The target was the rhodanese-related sulfurtransferase from Deinococcus.

Target sequence (residues cited without a prefix): MTDPASSPAAWPFGPDVTIVDIRAQELRFREPLEKLLANPVVPMSLERIEKKNHGLSGRVVVVCEVGLRSNVAAMYLRADGLDAEHLPGGARALRRDSLT

Starting antibody Fv (heavy chain H:, light chain L:, each numbered sequentially): VH: DVQLQESGPSLVKPSQTLSLTCSVTGDSLGFYFWSWIRKFPGNRLEYMGYVLYSGSTGYNPSLKSRISITRDTSKNQYYLDLNSVTTEDTATYYCANGELAYWGQGTLVTVSA VL: DIVLTQSPATLSVTPGNSVSLSCRASQSVSRYLHWYQQKSHESPRLLIKYASERLSGIPSRFRGRGRGTRFRLSINSVETEDFGMYFCQQDYSLFPTFGGGTKLEIK

Here is the predicted structure of the unmutated complex.
Amino acid sequence: MTDPASSPAAWPFGPDVTIVDIRAQELRFREPLEKLLANPVVPMSLERIEKKNHGLSGRVVVVCEVGLRSNVAAMYLRADGLDAEHLPGGARALRRDSLT
Amino acid sequence: DVQLQESGPSLVKPSQTLSLTCSVTGDSLGFYFWSWIRKFPGNRLEYMGYVLYSGSTGYNPSLKSRISITRDTSKNQYYLDLNSVTTEDTATYYCANGELAYWGQGTLVTVSA
Amino acid sequence: DIVLTQSPATLSVTPGNSVSLSCRASQSVSRYLHWYQQKSHESPRLLIKYASERLSGIPSRFRGRGRGTRFRLSINSVETEDFGMYFCQQDYSLFPTFGGGTKLEIK
């Protein structure tokens, strides 16, 4: 069970999903999602997901910076049979809520 | 701002290939998915297919092997080819981004002898 | 294919009254259900994304709700500019589909 203080209002998925972070490495290091959410975080690229070279399984939520690239990624993962969604508004929306 | 604009012939004869171009201008940051949609007389919308940034495509099974969607990244354009058209292909054709949030103005294509 | 069934096909309303439009999916689309308005001679206009999220500039009288297989679009106090066609659309699958539409017309 995640700490309520670590679950921003913009995170509707709860603690039982793995975050798939498809942002560039620079953003992942400068603005790590692990500082905002307690969920496990797996780095990945949209290209690897498109090519079915991802190794992902289970229930995942894909996150990019603004929620556009991650929508496409989630569609591909669902076509591969995963229980996948994306975060509308992306990491930017999470950071906005955490500052309030 | 992003703008999409369809261009191509407004009249095509049966058995010919319908070919349309979608030109994209403005800030297309985050566009990884381009779609063609058509609206038949009587207000029915049909999703025709897509092309991804990678070049991968997916097509509506109802169009089978008649449809081809391609792109030219150097011109920021993408293309629809629909082979062997009949009068039942008469429709207004739209291009849109993959989220279907930004649509072109649409172009009416009539298939008639 | 995920089939979206919209009802009613036509909805007649006097301006000032409220309406509710229905969209049912043949299988769950989670919250990946979007609503469009299309007026005569215009392209479709996205009103609501992800079941309930209004786009910027869309009046608050438009409200969406639902998840899974059953969705509704409510328009409180319909204005004359609201008449036209309304479509639901899903993009849960790589191959999006549209509902057959509801025509909102003046009573």

All structures and binding effects here are model predictions, and experiments might show otherwise.

## Variant 1

Three swaps were combined: H:Tyr32 to Phe, H:Glu99 to Asn and L:Leu55 to Glu. H:Tyr32 had packed against Arg69 and H:Glu99 against Leu68, while L:Leu55 had no stable target contact.

Computed binding went up, making this the current lead. H:Phe32 packed against Leu46 and Val72 as well as Arg69, H:Asn99 only grazed Leu68, and L:Glu55 made no lasting contact. A ring without a hydroxyl may suit that largely nonpolar patch, although no swap was tested separately.

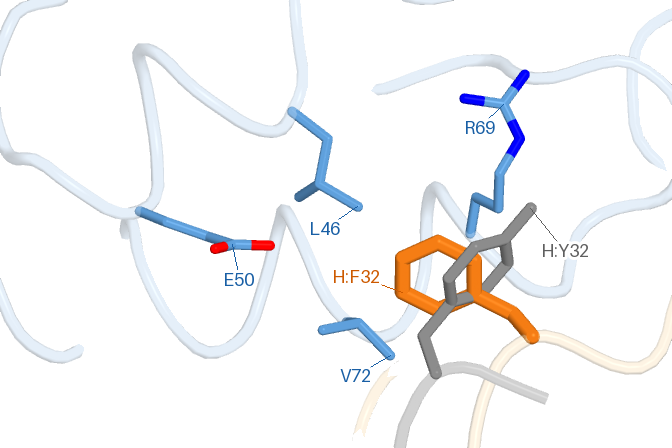
H:Tyr32 to Phe beside Leu46, Glu50, Arg69 and Val72, with the old side chain gray, the new one orange and target residues blue. Each close-up shows one of several predicted models, with close polar atoms joined by dashes; only those that persist from model to model count as bonds in the text.

## Variant 2

L:Leu94, which rested against Met75 and Tyr76 from CDR-L3, was changed to Tyr.

Predicted affinity was far lower, and no reliable binding pose emerged. The larger, rigid ring probably did not fit where leucine met the target helix.

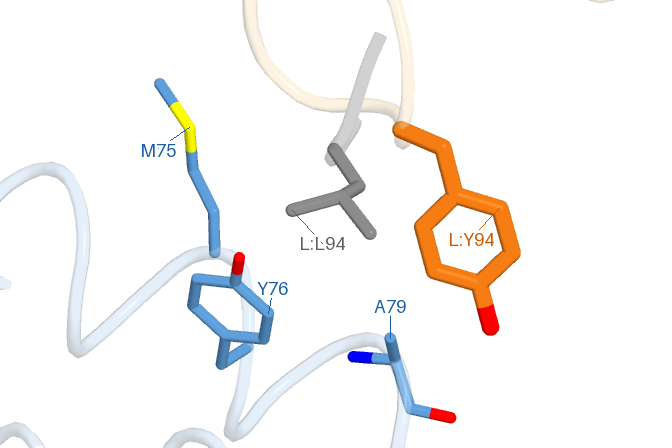
L:Leu94 to Tyr, overlaid on the earlier pose near Met75, Tyr76 and Ala79.

## Variant 3

The swap was L:Tyr50 to Phe in CDR-L2. The tyrosine had hydrogen-bonded to His86 and packed against it and Pro88.

This was predicted to be damaging. The pose shifted, and L:Phe50 kept only the packing on His86. Since just a hydroxyl was removed, its hydrogen bond likely helped position the binder.

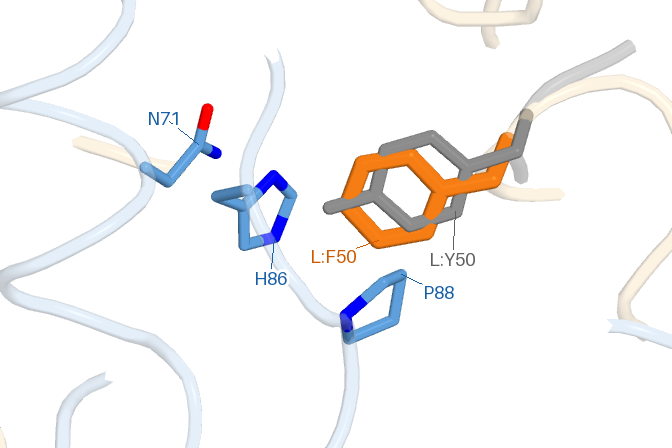
L:Tyr50 to Phe with Asn71, His86 and Pro88.

## Variant 4

L:Tyr32 to Met was paired with L:Tyr92 to Val. L:Tyr32, in CDR-L1, had packed on His86 and hydrogen-bonded to its side chain and backbone. L:Tyr92, in CDR-L3, had lain against Arg78 and formed a backbone hydrogen bond with it.

Computed binding went down sharply, leaving no dependable pose. Methionine lacks tyrosine's hydroxyl and valine offers little packing surface, so either could have been responsible.

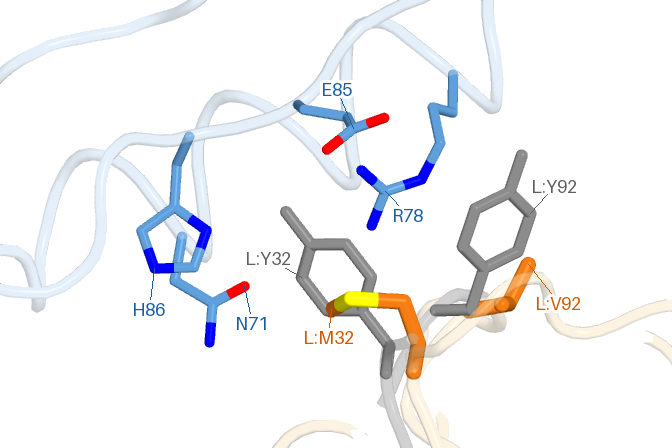
L:Tyr32 to Met and L:Tyr92 to Val, overlaid on the earlier pose by Arg78, Glu85 and His86.

## Variant 5

L:Tyr92 to Glu altered only the residue lying against Arg78.

The swap was expected to reduce affinity greatly, and the binder could not be placed with confidence. Although glutamate can pair with arginine, this position apparently needed broad packing more than an opposite charge.

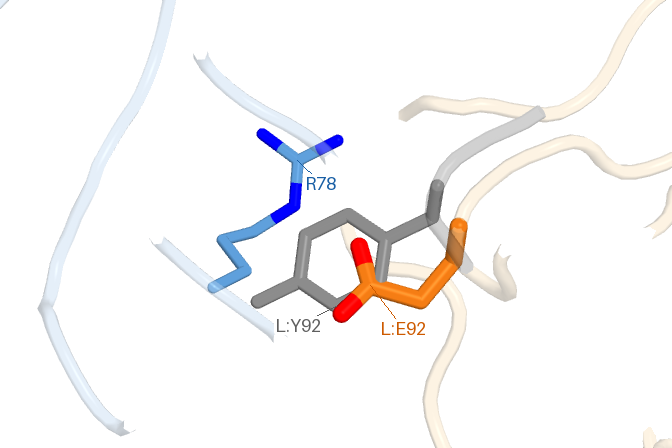
L:Tyr92 to Glu, overlaid on the earlier pose next to Arg78.

## Variant 6

L:Phe95 to Leu changed a CDR-L3 residue with no persistent target contact.

Predicted affinity was higher, and the variant became the current lead. L:Leu95 did not engage the target either, so contacts did not explain the gain.

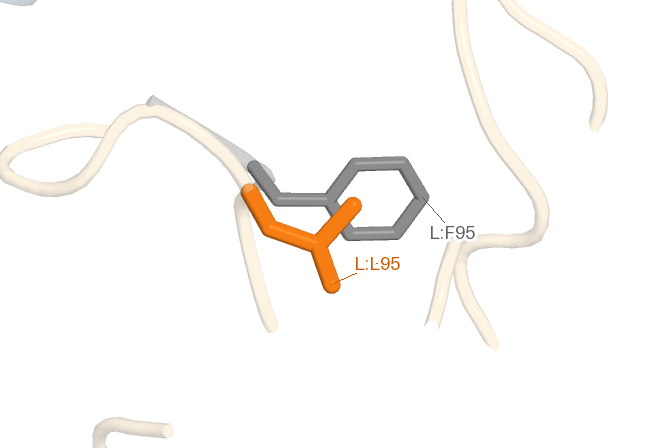
L:Phe95 to Leu, with no target residue near enough to draw.

## Variant 7

The swaps were L:Tyr32 to Ile, L:Tyr50 to Phe and L:Tyr92 to His. In the current lead, L:Tyr32 packed on Arg78, Glu85 and His86, L:Tyr50 on His86 and Pro88, and L:Tyr92 on Arg78. The first two also hydrogen-bonded to His86.

The combination was predicted to be severely damaging and gave no trustworthy pose. Removing both hydroxyls that engaged His86 was a plausible cause, though the swap beside Arg78 may have contributed.

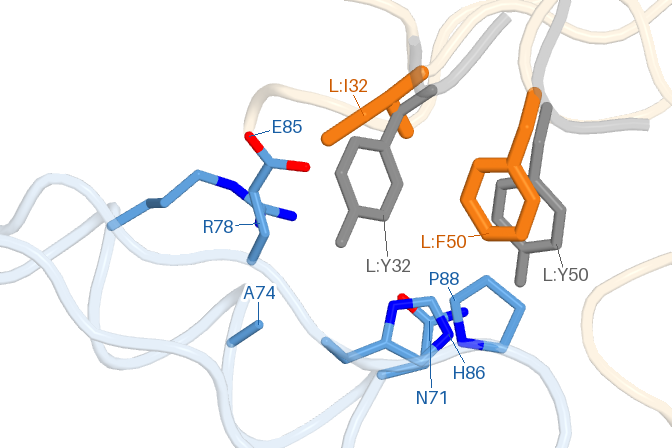
L:Tyr50 to Phe and L:Tyr32 to Ile, overlaid on the earlier pose around Arg78, Glu85, His86 and Pro88.

## Variant 8

H:Phe32 to Ile accompanied H:Ser56 to Thr and L:Leu94 to Phe. H:Phe32 had covered Leu46, Arg69 and Val72, H:Ser56 had brushed Glu50, and L:Leu94 had packed on Met75, Tyr76 and Ala79.

Computed binding went far down, and the pose was uncertain. As in variant 2, a ring at L:94 may have crowded the helix, but the heavy-chain swaps could also have mattered.

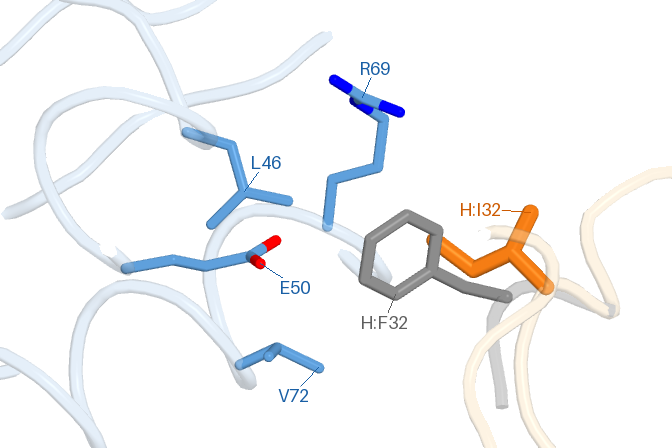
H:Phe32 to Ile, overlaid on the earlier pose among Leu46, Glu50, Arg69 and Val72.

## Variant 9

This variant carried H:Leu52 to Tyr, L:Tyr92 to Phe and L:Ser93 to Asp. H:Leu52 had lightly touched Glu50, Val72 and Tyr76, L:Tyr92 had packed on Arg78, and L:Ser93 had grazed Met75.

Predicted affinity was much lower, with no credible pose. Keeping a ring at L:92 was not enough in this combination. Added bulk at H:52 or a charge beside Met75 might have interfered, as might the missing hydroxyl.

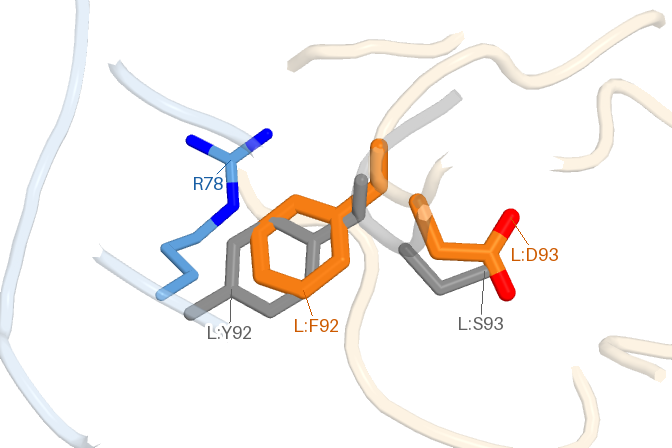
L:Tyr92 to Phe and L:Ser93 to Asp beside Arg78.

## Variant 10

H:Leu52 to Phe, H:Ser54 to Phe and H:Asn99 to Ile replaced residues with only glancing contacts. H:Leu52 had been near Glu50, Val72 and Tyr76, H:Ser54 near Glu50, and H:Asn99 near Leu68.

Together they were expected to reduce affinity. H:Phe52 packed on Leu46, Glu50 and Val72, and H:Ile99 on Leu68, but H:Phe54 found no steady partner and L:Tyr32 lost its packing on Glu85. The added nonpolar contact seemingly failed to offset those losses.

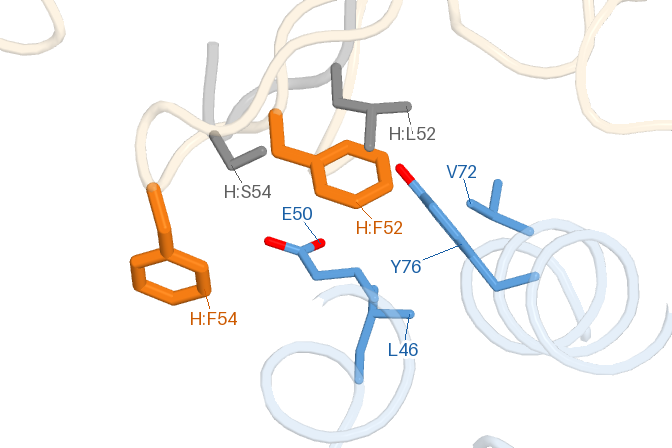
H:Leu52 to Phe and H:Ser54 to Phe with Leu46, Glu50, Val72 and Tyr76.

## Variant 11

H:Ser56 to Arg was combined with L:Tyr92 to Gly and L:Leu94 to Ser. H:Ser56 had skimmed Glu50, L:Tyr92 had lain against Arg78, and L:Leu94 against Met75, Tyr76 and Ala79.

Computed binding went down steeply, and no pose was well supported. Shrinking both CDR-L3 side chains probably removed more packing than any attraction between H:Arg56 and Glu50 could repay.

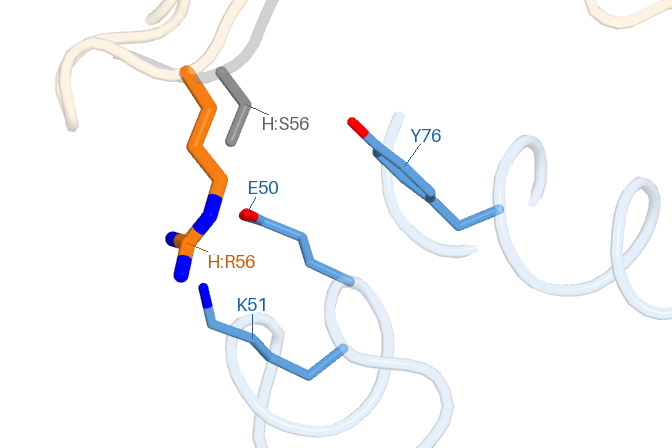
H:Ser56 to Arg, overlaid on the earlier pose near Glu50, Lys51 and Tyr76.

## Variant 12

L:Tyr92 to Leu and L:Ser93 to Asn changed the neighbors that had packed on Arg78 and grazed Met75, respectively.

Predicted affinity was lower. L:Leu92 retained both the packing and the backbone hydrogen bond with Arg78, and L:Asn93 still brushed Met75. The contacts therefore left the decline unexplained, although leucine may cover arginine less well than a flat ring does.

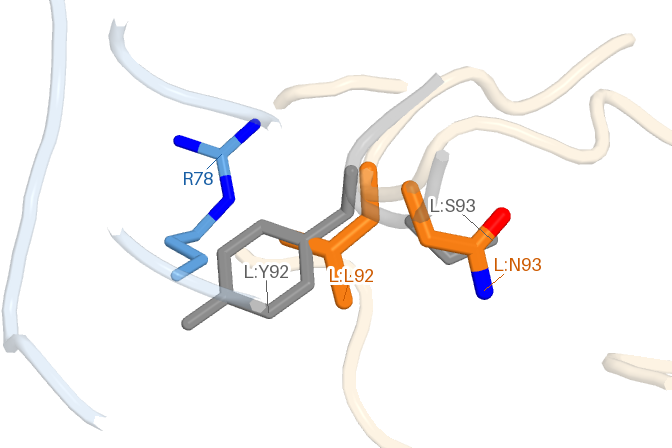
L:Tyr92 to Leu and L:Ser93 to Asn next to Arg78.

## Variant 13

L:Glu53 to Thr in CDR-L2 was paired with L:Pro96 to Leu in CDR-L3. Neither original residue had touched the target consistently.

The pair was predicted to be advantageous and was carried into the current lead. L:Thr53 made no stable contact, and L:Leu96 just reached Met75. Elsewhere, H:Leu52 gained packing on Glu50 and H:Ser54 a hydrogen bond to it, while L:Asp91 lost its packing on Met75. This suggested an indirect adjustment of the fit, attributable to neither swap individually.

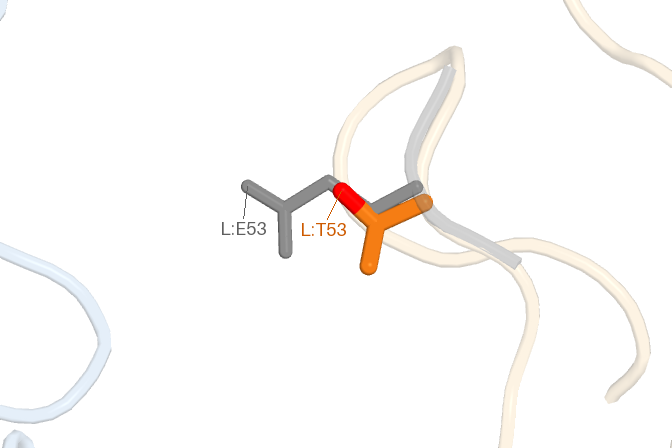
L:Glu53 to Thr, with no target residue within drawing range.

## Variant 14

The swaps were H:Tyr50 to Phe, L:Tyr32 to Arg and L:Tyr50 to Trp. H:Tyr50 had hydrogen-bonded to Tyr76, and both light-chain tyrosines to His86. L:Tyr32 had also packed on Arg78, Glu85 and His86, and L:Tyr50 on His86 and Pro88.

These were expected to reduce affinity substantially. H:Phe50 merely grazed Tyr76, and L:Trp50 kept the packing without the hydrogen bond. L:Arg32 formed a salt bridge with Glu85 and hydrogen bonds to Asn71 and His86, but pressed against the like-charged Arg78.

L:Asp91 regained Met75, whereas H:Phe31 lost its packing on Leu68, H:Leu52 its packing on Tyr76, and H:Ser54 its bond to Glu50. Repulsion and lost contacts probably outweighed the new interactions.

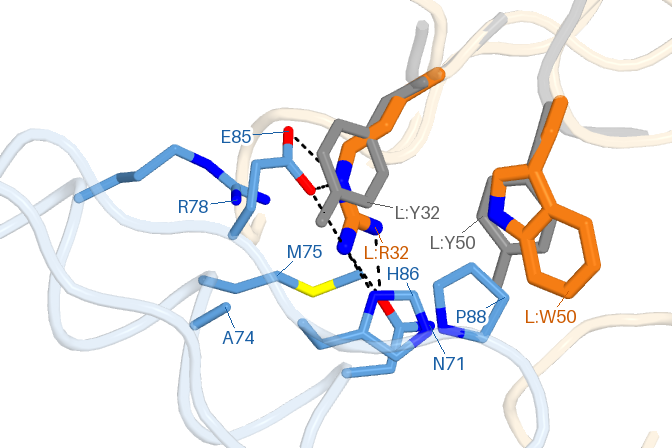
L:Tyr32 to Arg and L:Tyr50 to Trp amid Asn71, Arg78, Glu85, His86 and Pro88.

## Variant 15

L:Tyr32 to Glu and L:Tyr92 to Ile replaced the two rings against Arg78, the first of which had also contacted Glu85 and hydrogen-bonded to His86.

Predicted affinity was far lower, and the binder's placement was unresolved. Lost aromatic packing and an acid close to Glu85 were both plausible causes.

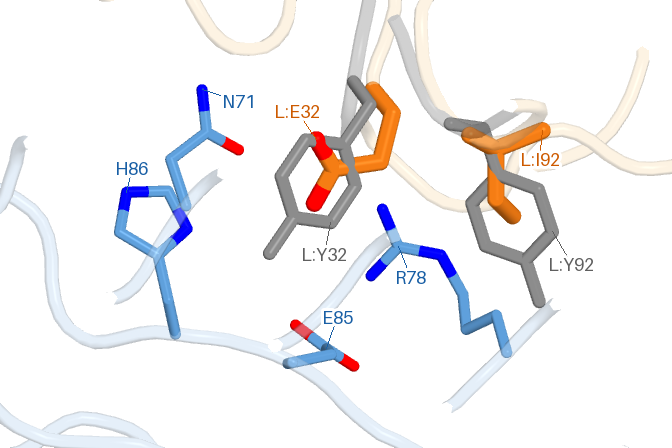
L:Tyr32 to Glu and L:Tyr92 to Ile, overlaid on the earlier pose by Arg78, Glu85 and His86.

## Final design and target preferences

Variant 13 was the best overall, with a confidently modelled interface and much higher predicted affinity than the start. It carried H:Tyr32 to Phe, H:Glu99 to Asn, L:Glu53 to Thr, L:Leu55 to Glu, L:Phe95 to Leu and L:Pro96 to Leu.

Final sequence: VH: DVQLQESGPSLVKPSQTLSLTCSVTGDSLGFFFWSWIRKFPGNRLEYMGYVLYSGSTGYNPSLKSRISITRDTSKNQYYLDLNSVTTEDTATYYCANGNLAYWGQGTLVTVSA VL: DIVLTQSPATLSVTPGNSVSLSCRASQSVSRYLHWYQQKSHESPRLLIKYASTRESGIPSRFRGRGRGTRFRLSINSVETEDFGMYFCQQDYSLLLTFGGGTKLEIK

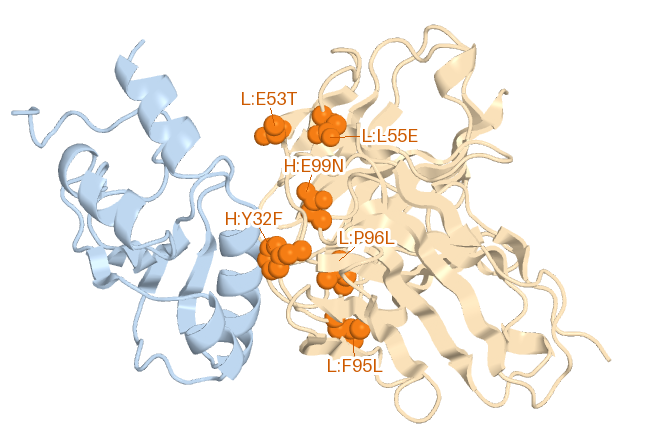
The final complex, with the target pale blue, the binder pale orange and side chains differing from the start as orange spheres.

The predictions favored a nonpolar cover for the target's helical face. H:Phe31, H:Phe32 and H:Phe33 spanned Leu46, Leu68, Arg69, Val72 and Met75, while leucines at H:52 and L:94 flanked Tyr76. Polar groups completed the fit: H:Ser54 and H:Ser56 hydrogen-bonded to Glu50, H:Tyr50 to Tyr76, and L:Asp91 to Asn71.

Around Arg78, His86 and Pro88, the predictions favored tyrosines at L:32, L:50 and L:92, which supplied flat packing surfaces and, at the first two positions, hydroxyls for His86. Single swaps argued against Phe at L:50, Glu at L:92 and Tyr at L:94. Evidence against replacing L:Tyr32 or enlarging H:Leu52 and H:Ser54 came only from combinations. The predicted gains all left the light-chain tyrosines and L:Leu94 intact, and mostly involved positions at or beyond the edge of the interface.